Substitutions in a minibinder against a bacterial CarD family transcriptional regulator

The target is a bacterial CarD family transcriptional regulator.

Target sequence: MYDVGDKVVYPHHGAGTVVKKEKREVLGEQREYLTIKILHNDMTVQVPSENADKVGLRRVIGEKEIGGVLTALTGVSTEMPKNWNRRFKHNRDKMKTGDILELAEVVRNLALRDREKGLSTGEKQMFVKAKKILASELMYAKDMDEETCADWLEEVLASDSPPKKKPAAKKKAAAAATA

Starting binder sequence: SEYERARLRALKREFREIMELIREEYGDRAYRRFKRRFLRDLKRHGGDFEAALKMFANRVLEELD

All structures and outcomes described here are computed predictions of the binding interface, not measurements.

Variant 1. A57V enlarges an alanine in binder helix 3 that rests against target Q125. Computed binding goes up sharply, and the variant becomes the running best. V57 keeps Q125 and also reaches target F88 and G122, while binder I18 gains contact with F88. Valine probably fills a small hollow that alanine leaves open, outweighing the loss of a hydrogen bond from binder Y26 to target R92.

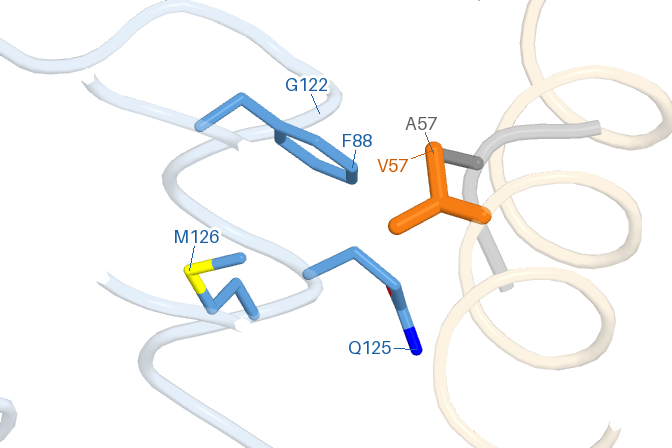
A57V beside target F88, G122, Q125 and M126, with the old side chain gray, the new one orange and target residues blue. Dashes in these pictures mark polar contacts in a single prediction; the text counts only contacts that most of the models share.

Variant 2. E14R is combined with E50D. In binder helix 1, E14 lies against target W84 and hydrogen-bonds to S120 and the backbone of T121 and G122; E50, in helix 3, only grazes target T121. The pair ranks far worse, with no reliable bound structure. T121 and G122 begin a target helix, where exposed backbone amides suit a carboxylate, so arginine is a plausible cause, though it is not tested alone.

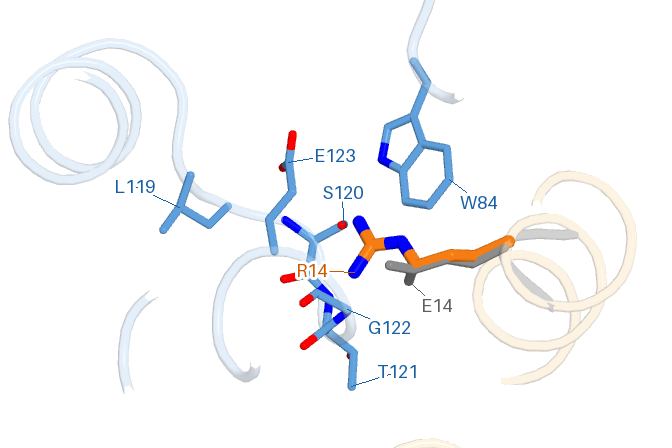
E14R overlaid on the earlier design's pose, near target W84 and L119 through E123.

Variant 3. E25P and E62N replace two binder glutamates: E25 in helix 1 touches target K89, and E62 in helix 3 forms a salt bridge with target K129. Predicted affinity is lower. P25 makes no consistent contact, and N62 offers K129 only a neutral hydrogen bond. Either helix strain from proline or the missing charge pair could be responsible.

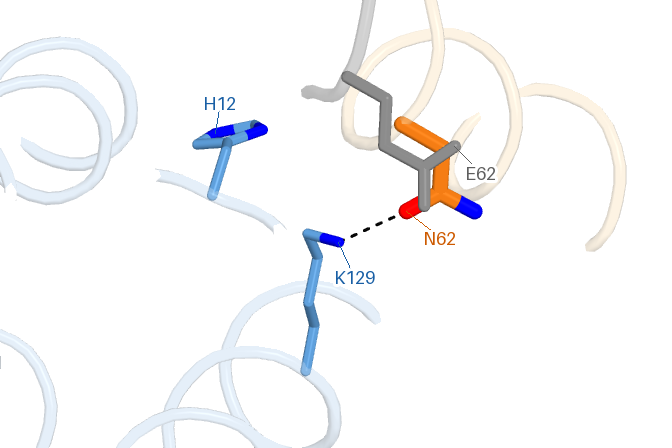
E62N with target H12 and K129.

Variant 4. L53R and E62R put arginines in binder helix 3, replacing a leucine against target T121 and the partner of target K129. The calculation strongly disfavors the variant and cannot place it on the target with confidence. Repulsion between R62 and K129 is one likely cost and the loss of compact packing at 53 another, but the two cannot be separated.

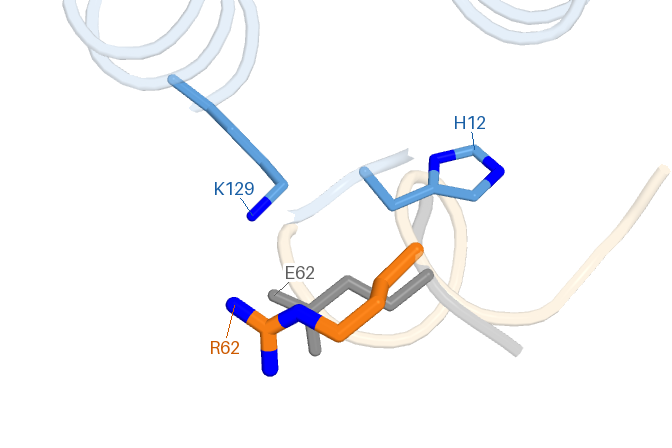
E62R superimposed on the earlier design's pose, with target H12 and K129.

Variant 5. E25Q removes the charge from the binder side chain lying against target K89. Computed binding is essentially unchanged, and the running best still carries only A57V. Q25 makes the same contact, which suggests that the charge matters little here.

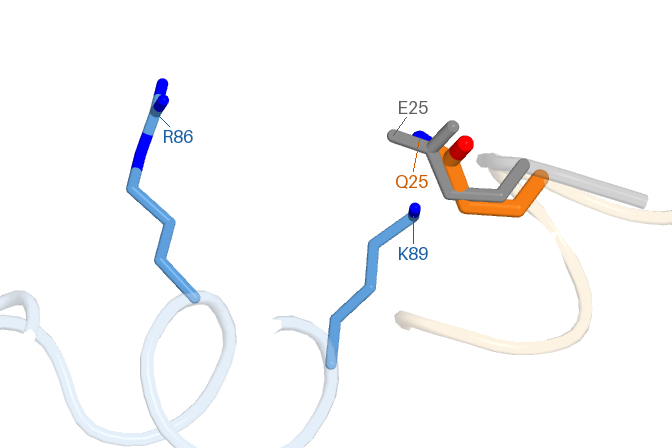
E25Q near target R86 and K89.

Variant 6. L21F introduces a ring in binder helix 1, where leucine touches target K89. The variant comes out behind in the prediction. F21 contacts target F88 as well as K89, but binder I18 loses its hold on F88. The ring may simply displace a neighbor that fitted better.

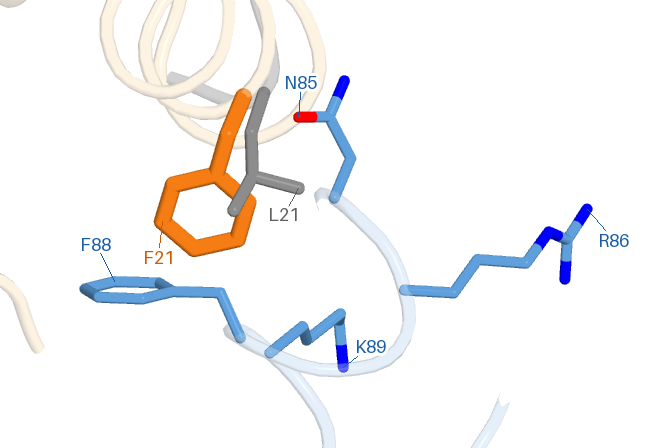
L21F among target N85, R86, F88 and K89.

Variant 7. E14D shortens the binder acid that bonds to target S120, T121 and G122, and L21R replaces the leucine beside target K89. Predicted affinity is much lower, and no dependable complex emerges. Arginine would bring a positive charge close to K89, and aspartate has less reach than glutamate; this variant alone cannot say which matters.

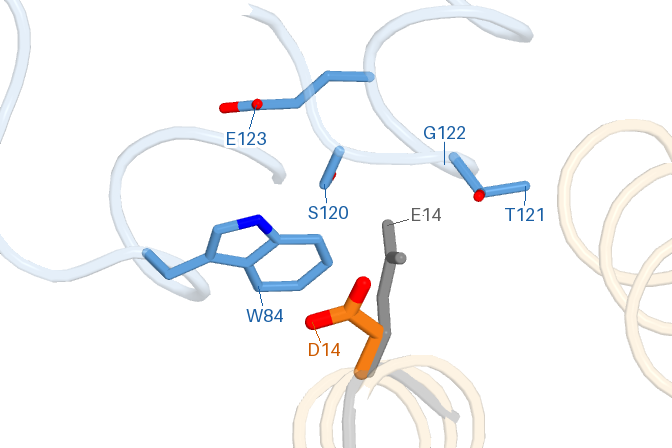
E14D laid over the earlier design's pose, beside target W84 and S120 through E123.

Variant 8. V57L lengthens the binder side chain seated against target F88, G122 and Q125. It ranks worse. L57 trades F88 for target T121, and binder N58 loses its hydrogen bond to Q125. With alanine also behind valine, the site appears to suit an intermediate, branched side chain.

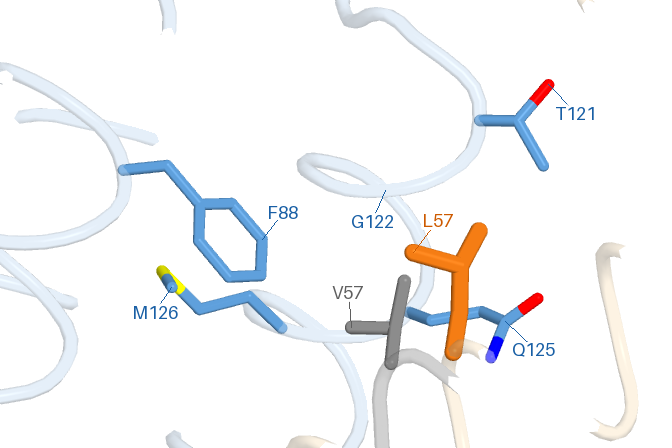
V57L with target F88, T121, G122, Q125 and M126.

Variant 9. L61F changes a leucine in binder helix 3 that nestles among target R92, M126 and K129. Computed binding goes down steeply. F61 retains those neighbors and adds target M95 and a backbone hydrogen bond to R92, while binder I18 separates from target F88. The added contacts do not explain the drop, though the bulkier ring may disturb the fit nearby.

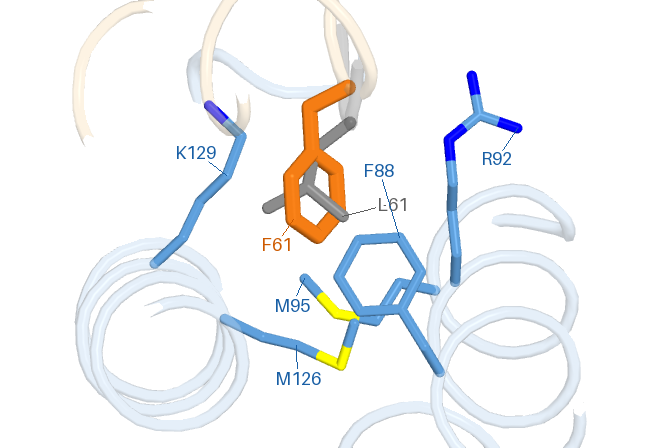
L61F surrounded by target F88, R92, M95, M126 and K129.

Variant 10. I18F and L21Y place aromatic rings in binder helix 1, where I18 touches target W84 and F88 and L21 touches target K89. The variant falls far behind in the prediction. F18 additionally reaches target G122, and Y21 meets F88 and hydrogen-bonds to R92. However, binder V57 loses F88 and binder L61 loses its packing against R92, suggesting that the rings together crowd helix 3 out of position.

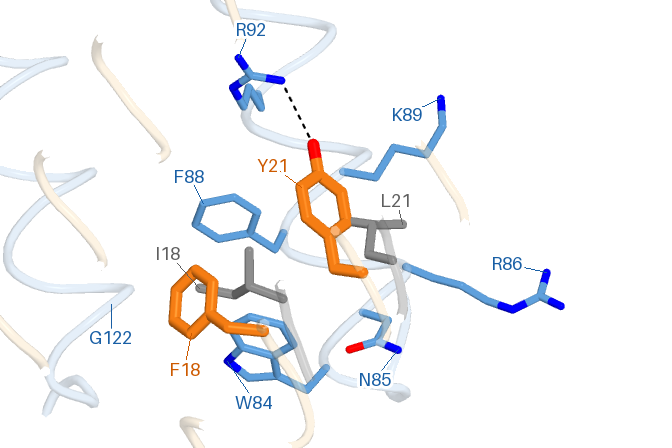
I18F and L21Y facing target W84, N85, R86, F88, K89, R92 and G122.

Variant 11. E17Y and I18N alter adjacent binder residues that both contact target W84, with I18 also touching F88. The pair is strongly disfavored by the calculation, and its binding position is uncertain. Polar asparagine is probably a poor partner for two aromatic rings, although the tyrosine may contribute too.

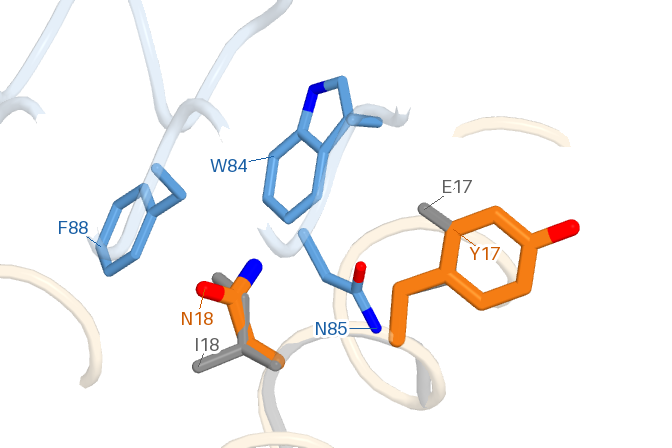
E17Y and I18N mapped onto the earlier design's pose, with target W84, N85 and F88.

Variant 12. L61Y and E62H replace the binder leucine among target R92, M126 and K129 and the glutamate paired with K129. The variant ranks far worse and yields no trustworthy bound arrangement. A poor fit for a ring at 61 would agree with L61F, but histidine also gives up the negative charge at 62.

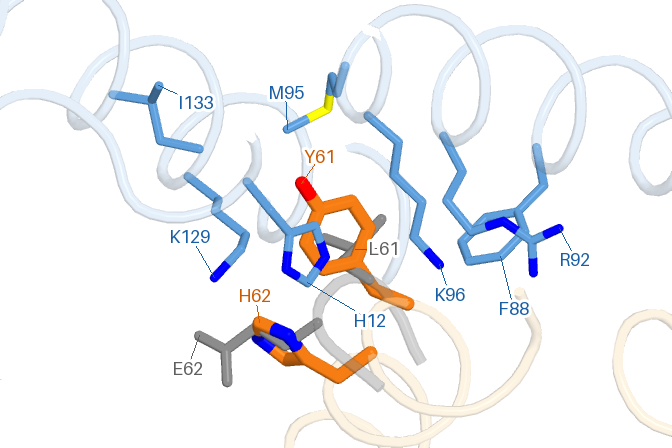
L61Y and E62H with target H12, F88, R92, M95, K96, K129 and I133.

Variant 13. L11D puts an acid in binder helix 1, where leucine leans on target T121. Predicted affinity is higher, and L11D joins A57V in the running best. D11 hydrogen-bonds to T121. A polar partner probably suits this threonine, at the start of its helix, better than a purely hydrophobic one.

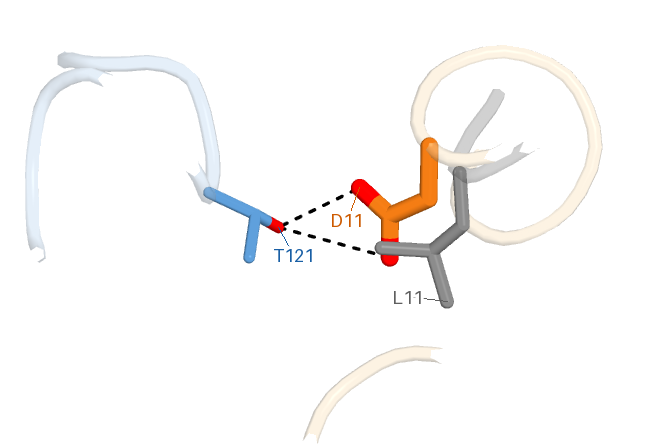
L11D next to target T121.

Variant 14. R7K exchanges basic residues at a position in binder helix 1 that has no lasting target contact. The variant ranks about level and is not carried forward. K7 forms a hydrogen bond to target T121, but this peripheral bond seems to add little.

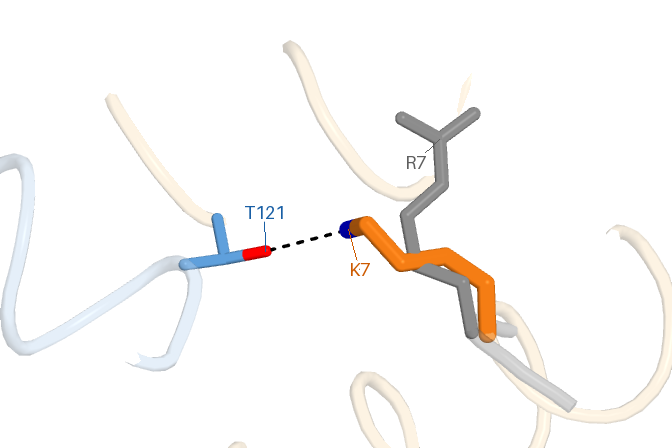
R7K and target T121.

Variant 15. E14D is paired with L21I. In the running best, binder E14 touches target W84 and bonds to S120 and the G122 backbone, while binder L21 contacts target F88 and K89. The variant comes out ahead in the prediction, and both substitutions are kept. D14 preserves the glutamate's contacts and adds a bond to the T121 backbone; I21 stays on F88 and shifts from K89 to N85. Neither can be credited alone. Since aspartate is accommodated here, L21R is the likelier problem in variant 7, although that variant also lacks D11.

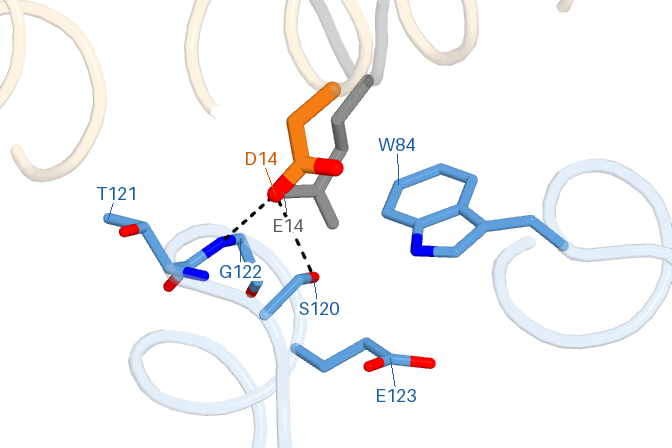
E14D against target W84, S120, T121, G122 and E123.

Variant 16. M19L changes a residue in binder helix 1 with no persistent target contact. Computed binding holds steady, and the substitution is not retained. L19 likewise stays clear of the target, which probably accounts for the lack of effect.

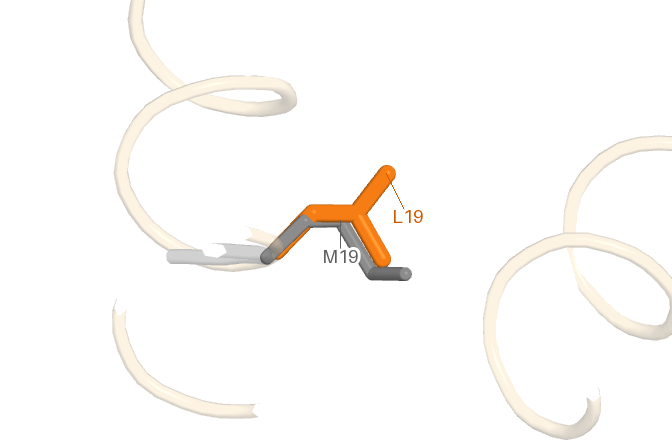
M19L, with no target residue close enough to be drawn.

Variant 17. E62D shortens the binder glutamate that touches target H13 and forms the salt bridge with K129. Predicted affinity is about the same, so E62 stays. D62 gives up the packing but keeps the salt bridge, and binder D65 gains a hydrogen bond to target H12. Charge appears to matter more than length here.

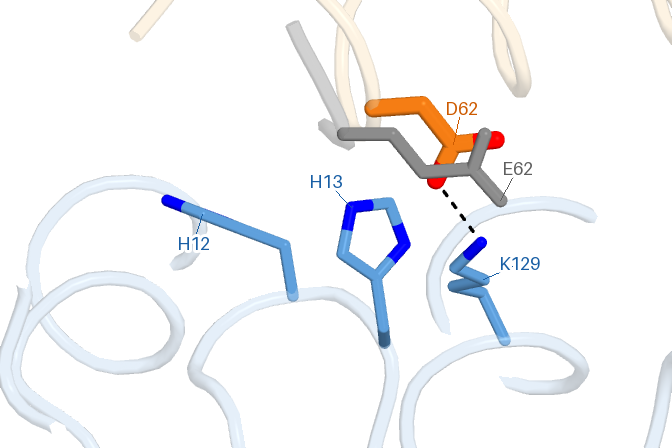
E62D near target H12, H13 and K129.

Variant 18. E17D shortens a binder glutamate that now lies against target W84 and hydrogen-bonds to N85. Computed binding goes down. D17 touches both residues but loses the hydrogen bonding, which probably depends on the longer side chain.

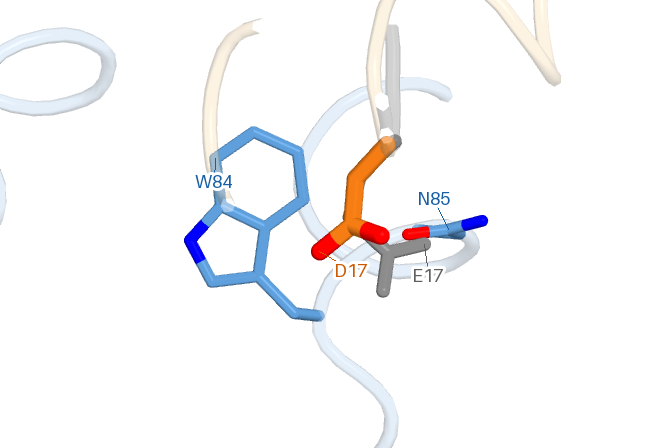
E17D with target W84 and N85.

The best design overall is variant 15, carrying L11D, E14D, L21I and A57V. It ranks far better than the starting binder, and its interface is predicted with confidence.

Final binder sequence: SEYERARLRADKRDFREIMEIIREEYGDRAYRRFKRRFLRDLKRHGGDFEAALKMFVNRVLEELD

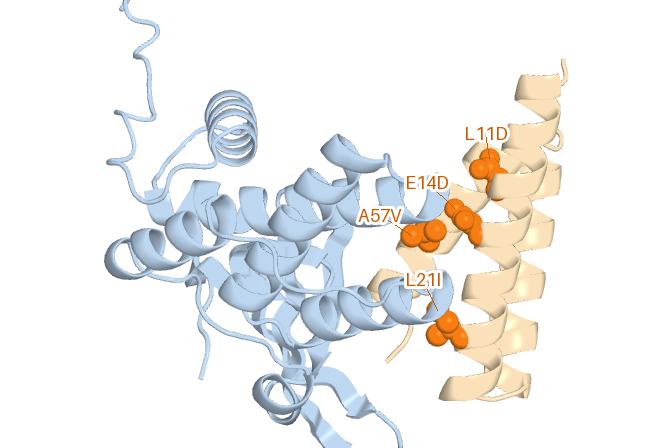
The final complex, with the target pale blue, the binder pale orange and side chains that differ from the start as orange spheres.

The predictions favor a binder whose helices 1 and 3 present closely fitted aliphatic side chains to the target surface around W84, F88 and M126. Valine at binder position 57 gives the clearest gain, ahead of both alanine and leucine. The best design completes this patch with isoleucines at 18 and 21 and leucine at 61.

Around the patch, the calculation favors acids in specific places on the binder: aspartate at 11 for target T121, a carboxylate at 14 for target S120 and the adjoining backbone, glutamate at 17 for target W84 and N85, and either acid at 62 for target K129. The conservative changes at binder positions 7, 19 and 25 make little difference.

The predictions argue against aromatic rings at binder positions 21 and 61, even when they add contacts. Replacing I18, putting proline at 25, or introducing arginine at 14, 21, 53 or 62 also accompanies lower predicted affinity, though each of these is seen only alongside another substitution.